Engineer: An isoleucine in a target loop sits against the helices of our 91-residue minibinder. The target is a nuclear transport factor 2 family protein from Methanobrevibacter, possibly just one domain of it.

The target sequence is: MSNVNLMCEKSFSEADQKIVDRLMELQQALIEGDLDKLDGMILDVDDFINVIGKYQSKSEFISQIRDDTLTYSNFDILNPTVLFDGDNSASLIANIRMSVEINGKELRVISNSVVGFEKIDGKWNICKWEN

The starting binder is: MSETDKELAELLKEFLADLKNGETPSKELVREVYDLMKRSKLKESPSMIPLMAGVYSIANASPSEEMAEQVDRNRDALIDLAEEVIAELEA

A model of the two together, with the target as the first chain:
Amino acid sequence: MSNVNLMCEKSFSEADQKIVDRLMELQQALIEGDLDKLDGMILDVDDFINVIGKYQSKSEFISQIRDDTLTYSNFDILNPTVLFDGDNSASLIANIRMSVEINGKELRVISNSVVGFEKIDGKWNICKWEN
Amino acid sequence: MSETDKELAELLKEFLADLKNGETPSKELVREVYDLMKRSKLKESPSMIPLMAGVYSIANASPSEEMAEQVDRNRDALIDLAEEVIAELEA
Repeated sequence: MSNVNLMCEKSFSEADQKIVDRLMELQQALIEGDLDKLDGMILDVDDFINVIGKYQSKSEFISQIRDDTLTYSNFDILNPTVLFDGDNSASLIANIRMSVEINGKELRVISNSVVGFEKIDGKWNICKWEN
Repeated sequence: MSETDKELAELLKEFLADLKNGETPSKELVREVYDLMKRSKLKESPSMIPLMAGVYSIANASPSEEMAEQVDRNRDALIDLAEEVIAELEA
């Protein structure tokens, strides 16, 4: 039973699939509240816009998970497009449906999300997530 | 009550009425409500924050059928939240 789903009719190149897989790993860590994994996957940047439209630093993004002010229980990635800018930079653009709980209220929200990736020492790290 | 919060309460009542009638609020109303919510003195209140997430999601939904689905999925929660926020604004 998976709470992180890819909903796409097309297949991906191996390079695209790595980016999609990395986002799904991040989403699983968000659902599990795995703070150490989140810290290791995300660069120390200020390029986050959360599901309420608030601009956030990495620290603020992680603190919402740590403090249970925002919890995730499901992600659906709809028909993502992966774009590369050279060998070490990529973006994933998709509509992402999310099941969230905020201050005891359950909502199922959708965003036209942009997720940014930078490759450092052979590993793709999250450097942006704008919802 | 500030002018922003007075306008917000009035537009939220329109939003709430659409929801209670089984209708989908217009995208224009949703965007206006969201813009006022960001400037509200109550923008950090416990009920405002989840309402903003719901409103933000609706404002960004495309196409129009997806907007209606988004409203339908959250209708009861949005009604409850809008009522709570209106009460706080008018307290």

Analyst: That is the target's Ile52. The site also includes Ile102 and a strand running from Lys105 to Asn112, and the binder meets it mainly with helices 3 and 4. Every structure and effect on binding here is a computed judgment from a predicted interface, not a measurement.

Engineer: The binder's Ser57, in helix 3, rests against target Val109 and hydrogen-bonds to the Ile110 backbone. Where does S57M stand relative to the starting design?

Analyst: Behind it, in predicted binding. Methionine contacts target Val51, Val109 and Ser111 but gives up the hydrogen bond. Although binder Gln70 picks up a bond to that backbone, the strand probably prefers a polar partner at position 57.

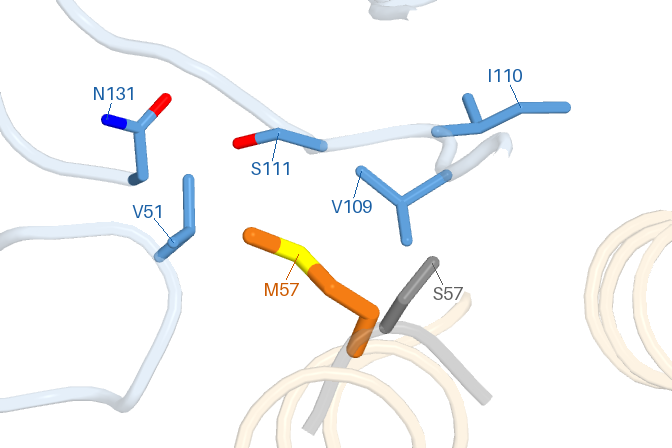
S57M beside target Val51, Val109, Ile110 and Ser111, with the old side chain gray, the new one orange and target residues blue. Dashes in these pictures mark polar contacts in a single prediction; some don't hold up in repeat predictions, and the text doesn't count them.

Engineer: Our Glu66, in helix 4, leans on target Ile110. What consequence does E66D have?

Analyst: Essentially none is predicted, so glutamate stays. The shorter aspartate makes no lasting contact with the target, suggesting that this packing contributes little.

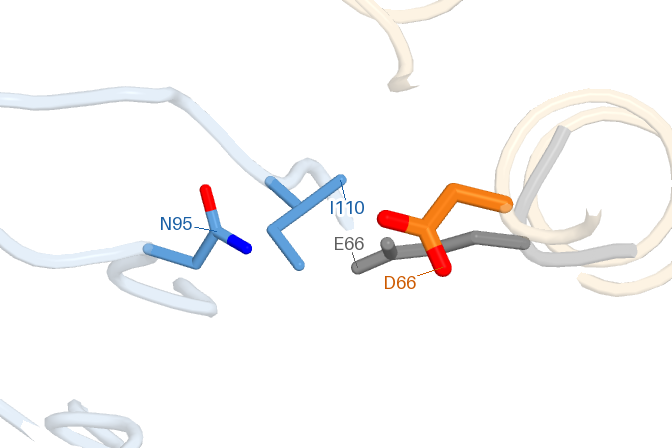
E66D with target Asn95 and Ile110.

Engineer: Binder Pro50, in helix 3, sits against target Ile102 and Lys105. Is P50Y beneficial, detrimental or neutral?

Analyst: Strongly detrimental, by prediction. The mutant cannot be placed reliably on the target, so there are no new contacts to interpret. A large aromatic ring may not fit where the compact proline does.

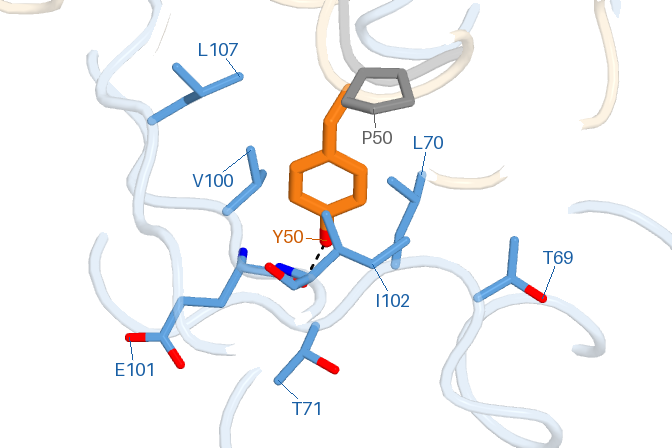
P50Y near target Val100, Glu101, Ile102 and Leu107.

Engineer: In our helix 4, Leu81 lies against target Lys105. How does L81E compare with the running best?

Analyst: It is predicted to fall far behind, with no dependable binding arrangement. An acid beside lysine sounds attractive, but lysine also has a long hydrocarbon stem, which leucine may suit better.

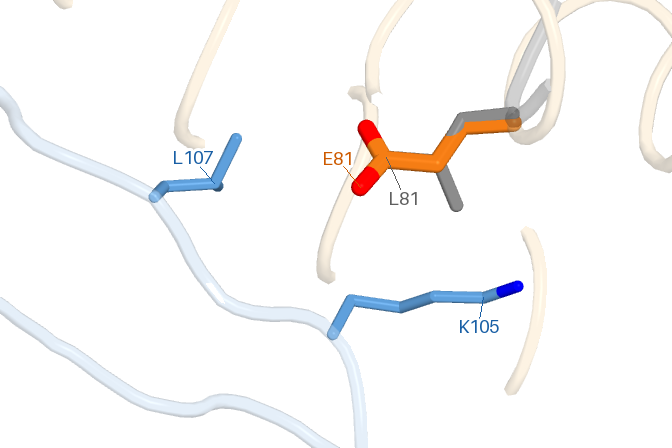
L81E with target Lys105 and Leu107.

Engineer: What does P50A do to binding, given that our proline touches target Ile102 and Lys105?

Analyst: Modelled binding becomes much weaker. Alanine keeps Lys105 but loses Ile102, and new packing between binder Pro46 and target Asn103 does not compensate. With both larger and smaller replacements faring badly, proline's particular shape seems to matter.

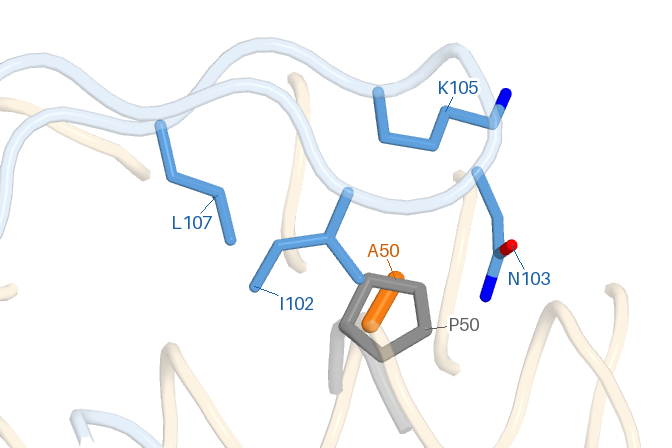
P50A among target Ile102, Asn103, Lys105 and Leu107.

Engineer: Our Ala53, in helix 3, touches the target's Ile52. Which label fits A53L?

Analyst: Detrimental, by a large predicted margin. No trustworthy complex emerges. Leucine is chemically suited to a hydrophobic patch, so the likely trouble is a lack of room.

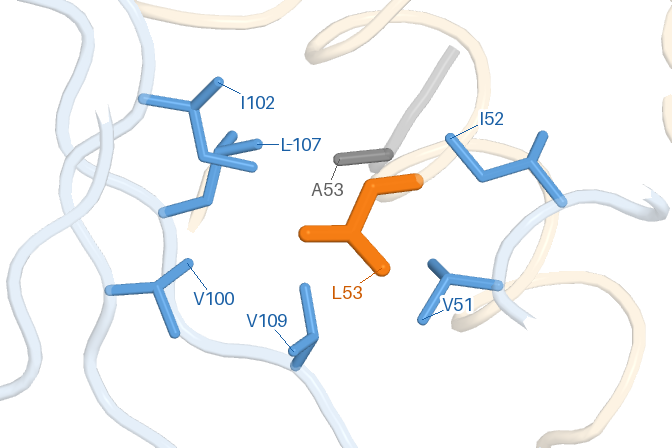
A53L with target Val51, Ile52, Ile102 and Val109.

Engineer: L81D puts a shorter acid where our leucine meets target Lys105. Where does that mutant stand?

Analyst: Behind the running best, as computed. Aspartate forms a salt bridge with Lys105, while binder Ala53 shifts from target Ile52 to Val51 and the backbone of binder Asn60 bonds to target Asn112. Both acids trail leucine, suggesting that nonpolar packing is worth more here than a charge pair.

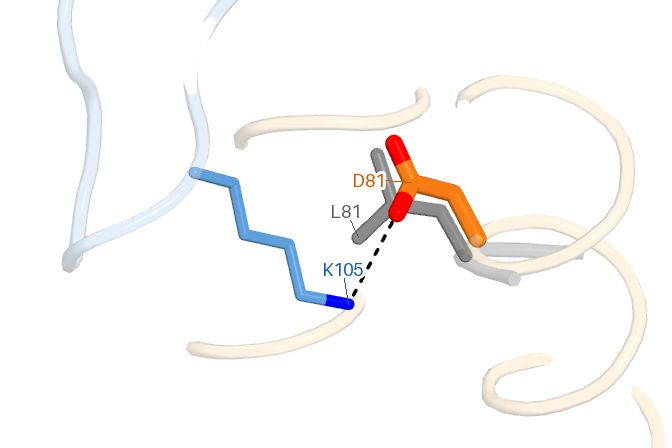
L81D beside target Lys105.

Engineer: A53F replaces our methyl group against target Ile52 with an aromatic side chain. What happens to binding?

Analyst: It is expected to weaken greatly. The binder has no well-defined placement, plausibly because the ring keeps helix 3 from approaching the target loop.

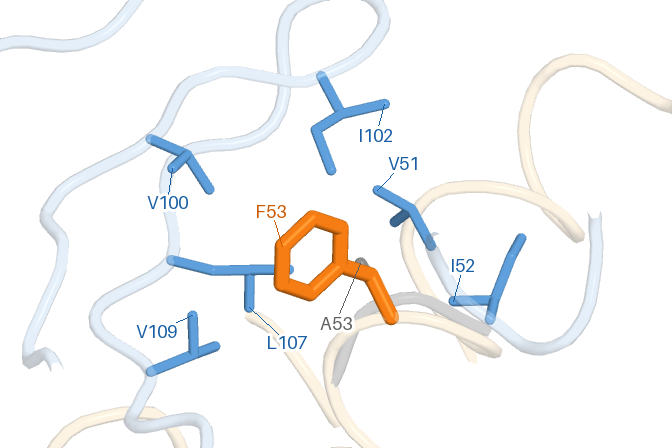
A53F with target Val51, Ile52, Ile102 and Leu107.

Engineer: How would you label A53N, which brings a polar amide to that same contact with target Ile52?

Analyst: Strongly detrimental in the prediction, again without a reliable complex. Leucine, phenylalanine and asparagine differ in chemistry but are all larger than alanine, which points to a size limit. The starting design remains the running best.

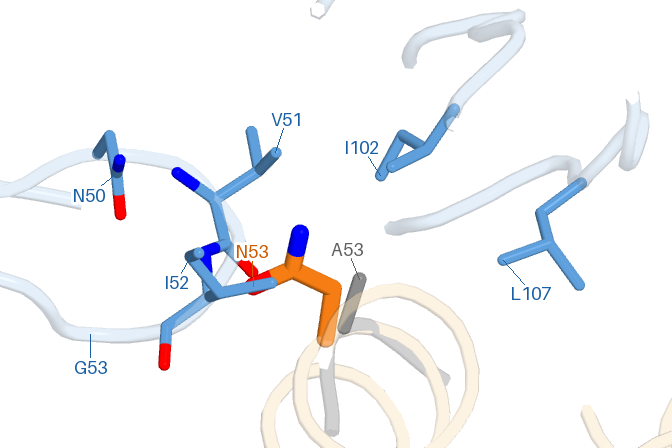
A53N, laid onto the earlier design's pose, near target Asn50, Val51, Ile52 and Gly53.

Engineer: Ser62, in a binder loop, only grazes target Asn95. Where does S62I place?

Analyst: Ahead in predicted binding, so it becomes the running best. Isoleucine merely brushes target Asn112, and the contacts do not explain the gain.

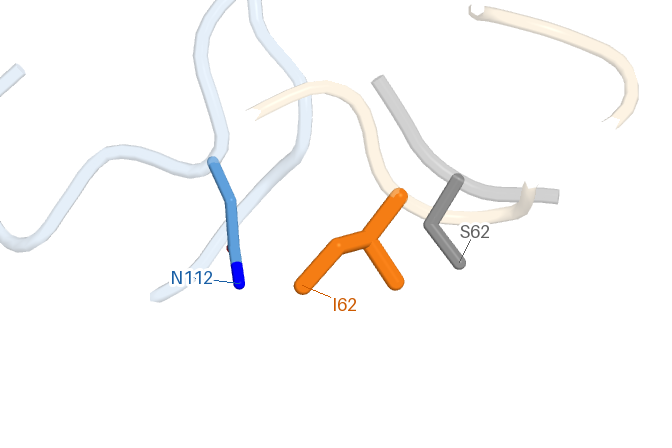
S62I beside target Asn112.

Engineer: With our Ile62 just reaching target Asn112, what consequence does I62L have?

Analyst: Computed binding is about unchanged, and Ile62 is retained. Leucine lightly touches target Asn95 and Asn112. The exact branching of this hydrophobic side chain seems unimportant.

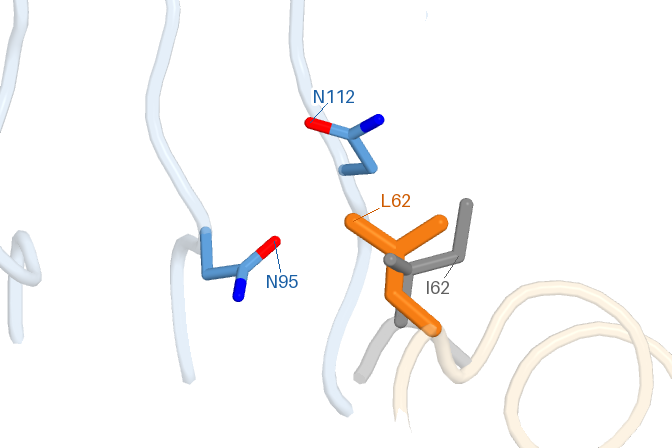
I62L with target Asn95 and Asn112.

Engineer: Our Tyr56, in helix 3, covers target Val51, Ile52, Gly53 and Asn131, and hydrogen-bonds to the Asn131 backbone. Choose a label for Y56T.

Analyst: Detrimental, with a large predicted loss. Threonine scarcely reaches Val51, and binder Ala53 also loses its contact with target Ile52. The short side chain probably cannot span the surface that tyrosine covers.

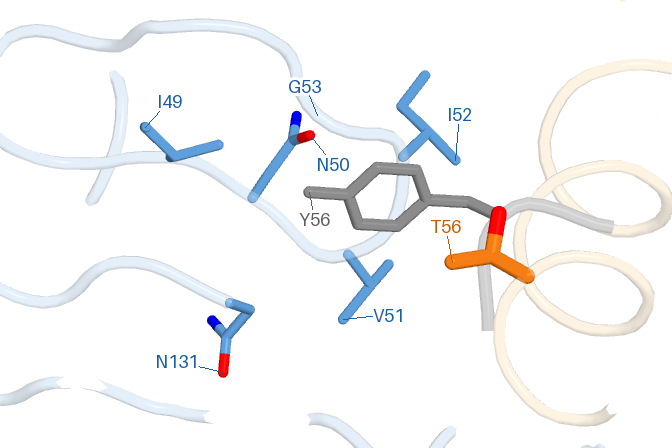
Y56T facing target Val51, Ile52, Gly53 and Asn131.

Engineer: Binder Ser57 still contacts target Val109 and bonds to the Ile110 backbone. Where does S57D stand against the running best?

Analyst: Far ahead, by prediction, so the running best now carries S57D+S62I. Aspartate keeps both interactions and adds packing against Ile110. Its carboxylate may be a better acceptor for a backbone NH than serine's hydroxyl, which would also fit the setback with methionine, where the bond disappears.

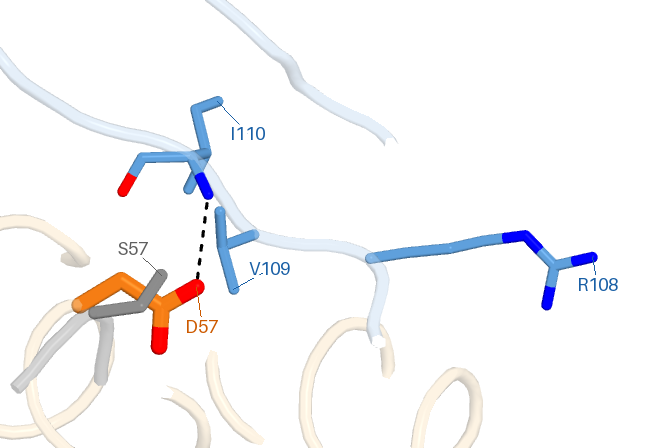
S57D alongside target Arg108, Val109 and Ile110.

Engineer: Lys41 lies in a binder loop with no persistent target contact. What does K41G do?

Analyst: Predicted binding stays about the same, and lysine is kept. Glycine does not engage the target either, so the position appears to lie outside the interface.

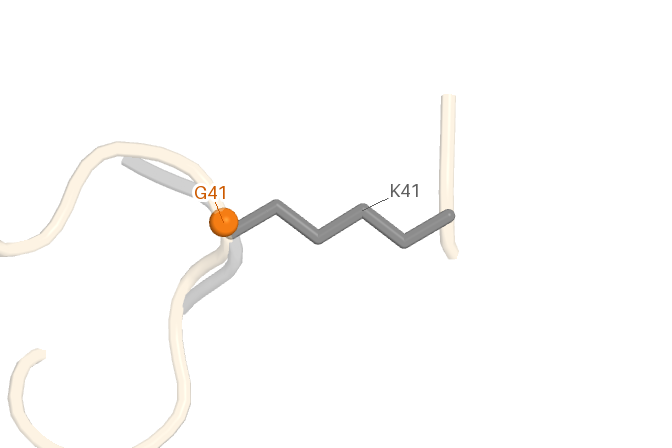
K41G, with no target residue near enough to draw.

Engineer: In the running best, Gln70 of helix 4 hydrogen-bonds to the backbone of target Arg108. Is Q70I beneficial, detrimental or neutral?

Analyst: Heavily detrimental, as modelled. Isoleucine loses the bond and only skims target Ile110, though binder Ile49 gains contact with target Ile102. The likely cost is removing a polar partner from the strand's backbone, a role that a hydrocarbon side chain cannot fill.

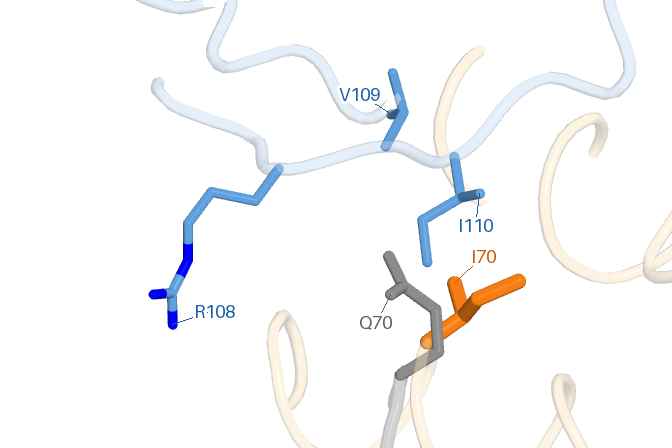
Q70I near target Arg108, Val109 and Ile110.

Engineer: Y56M puts a flexible chain where our tyrosine spans target Val51 through Gly53 and bonds to Asn131. How does it compare?

Analyst: It is predicted to trail the running best. Methionine holds on to Ile52 alone. That remaining packing may explain why the loss is milder than with threonine, but neither reproduces tyrosine's broad coverage or its hydrogen bond.

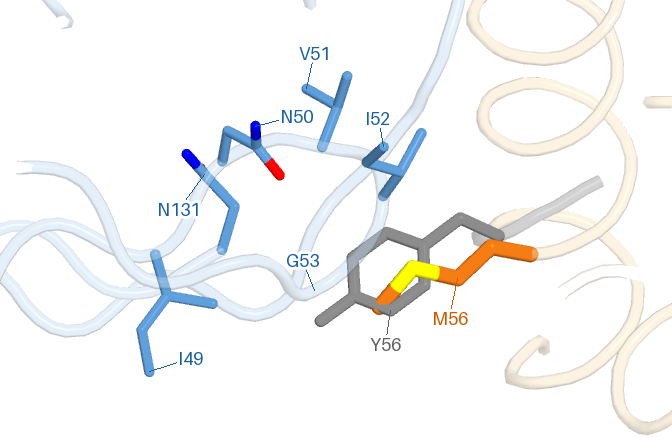
Y56M facing target Val51, Ile52, Gly53 and Asn131.

Engineer: Pro46, in a binder loop, hydrogen-bonds through its own backbone to target Asn103. What consequence does P46S have?

Analyst: None of note for expected binding, so proline stays. Serine makes the same bond, and binder Ile49 gains contact with target Ile102. The swap is probably tolerated because the bond uses the main chain.

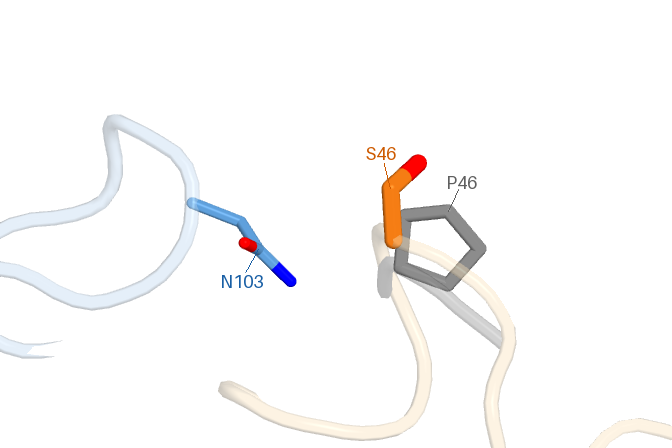
P46S beside target Asn103.

Engineer: Which design comes out best overall?

Analyst: S57D+S62I, which is predicted to bind far better than the start and has a confidently modelled interface. In that complex, binder Asp57 and Ile62 both lie against target Ile110, and binder Ala61 meets target Ser111.

Its sequence is: MSETDKELAELLKEFLADLKNGETPSKELVREVYDLMKRSKLKESPSMIPLMAGVYDIANAIPSEEMAEQVDRNRDALIDLAEEVIAELEA

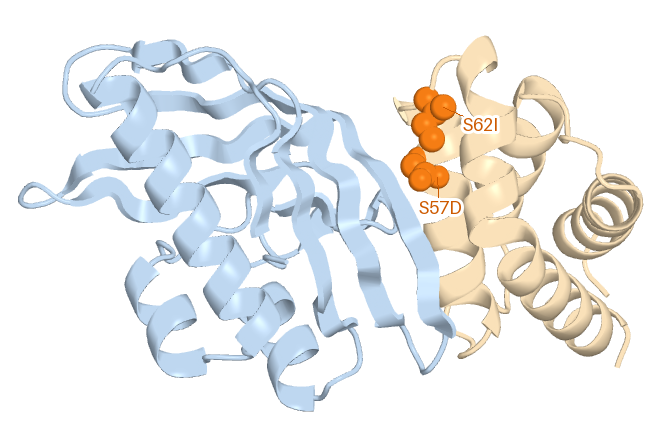
The whole final complex, with the target pale blue, the binder pale orange and the side chains changed by S57D+S62I as orange spheres.

Engineer: So what does this target want from a binder?

Analyst: The predictions favor a close fit around the target's Ile52 and Ile102. On the binder, that means tyrosine at 56 for broad packing and a hydrogen bond, a small alanine at 53, and proline's compact ring at 50. Along the target strand, they favor side chains that hydrogen-bond to its backbone, with binder Asp57 reaching Ile110 and binder Gln70 reaching Arg108. They also prefer leucine at 81 against target Lys105, and isoleucine or leucine over serine at 62. Binder positions 41, 46 and 66 tolerate the replacements tried.

For predicted binding, avoid enlarging the binder's Ala53, replacing the rings of Pro50 or Tyr56, putting nonpolar side chains at 57 or 70, or trading Leu81 for an acid simply because a lysine is nearby.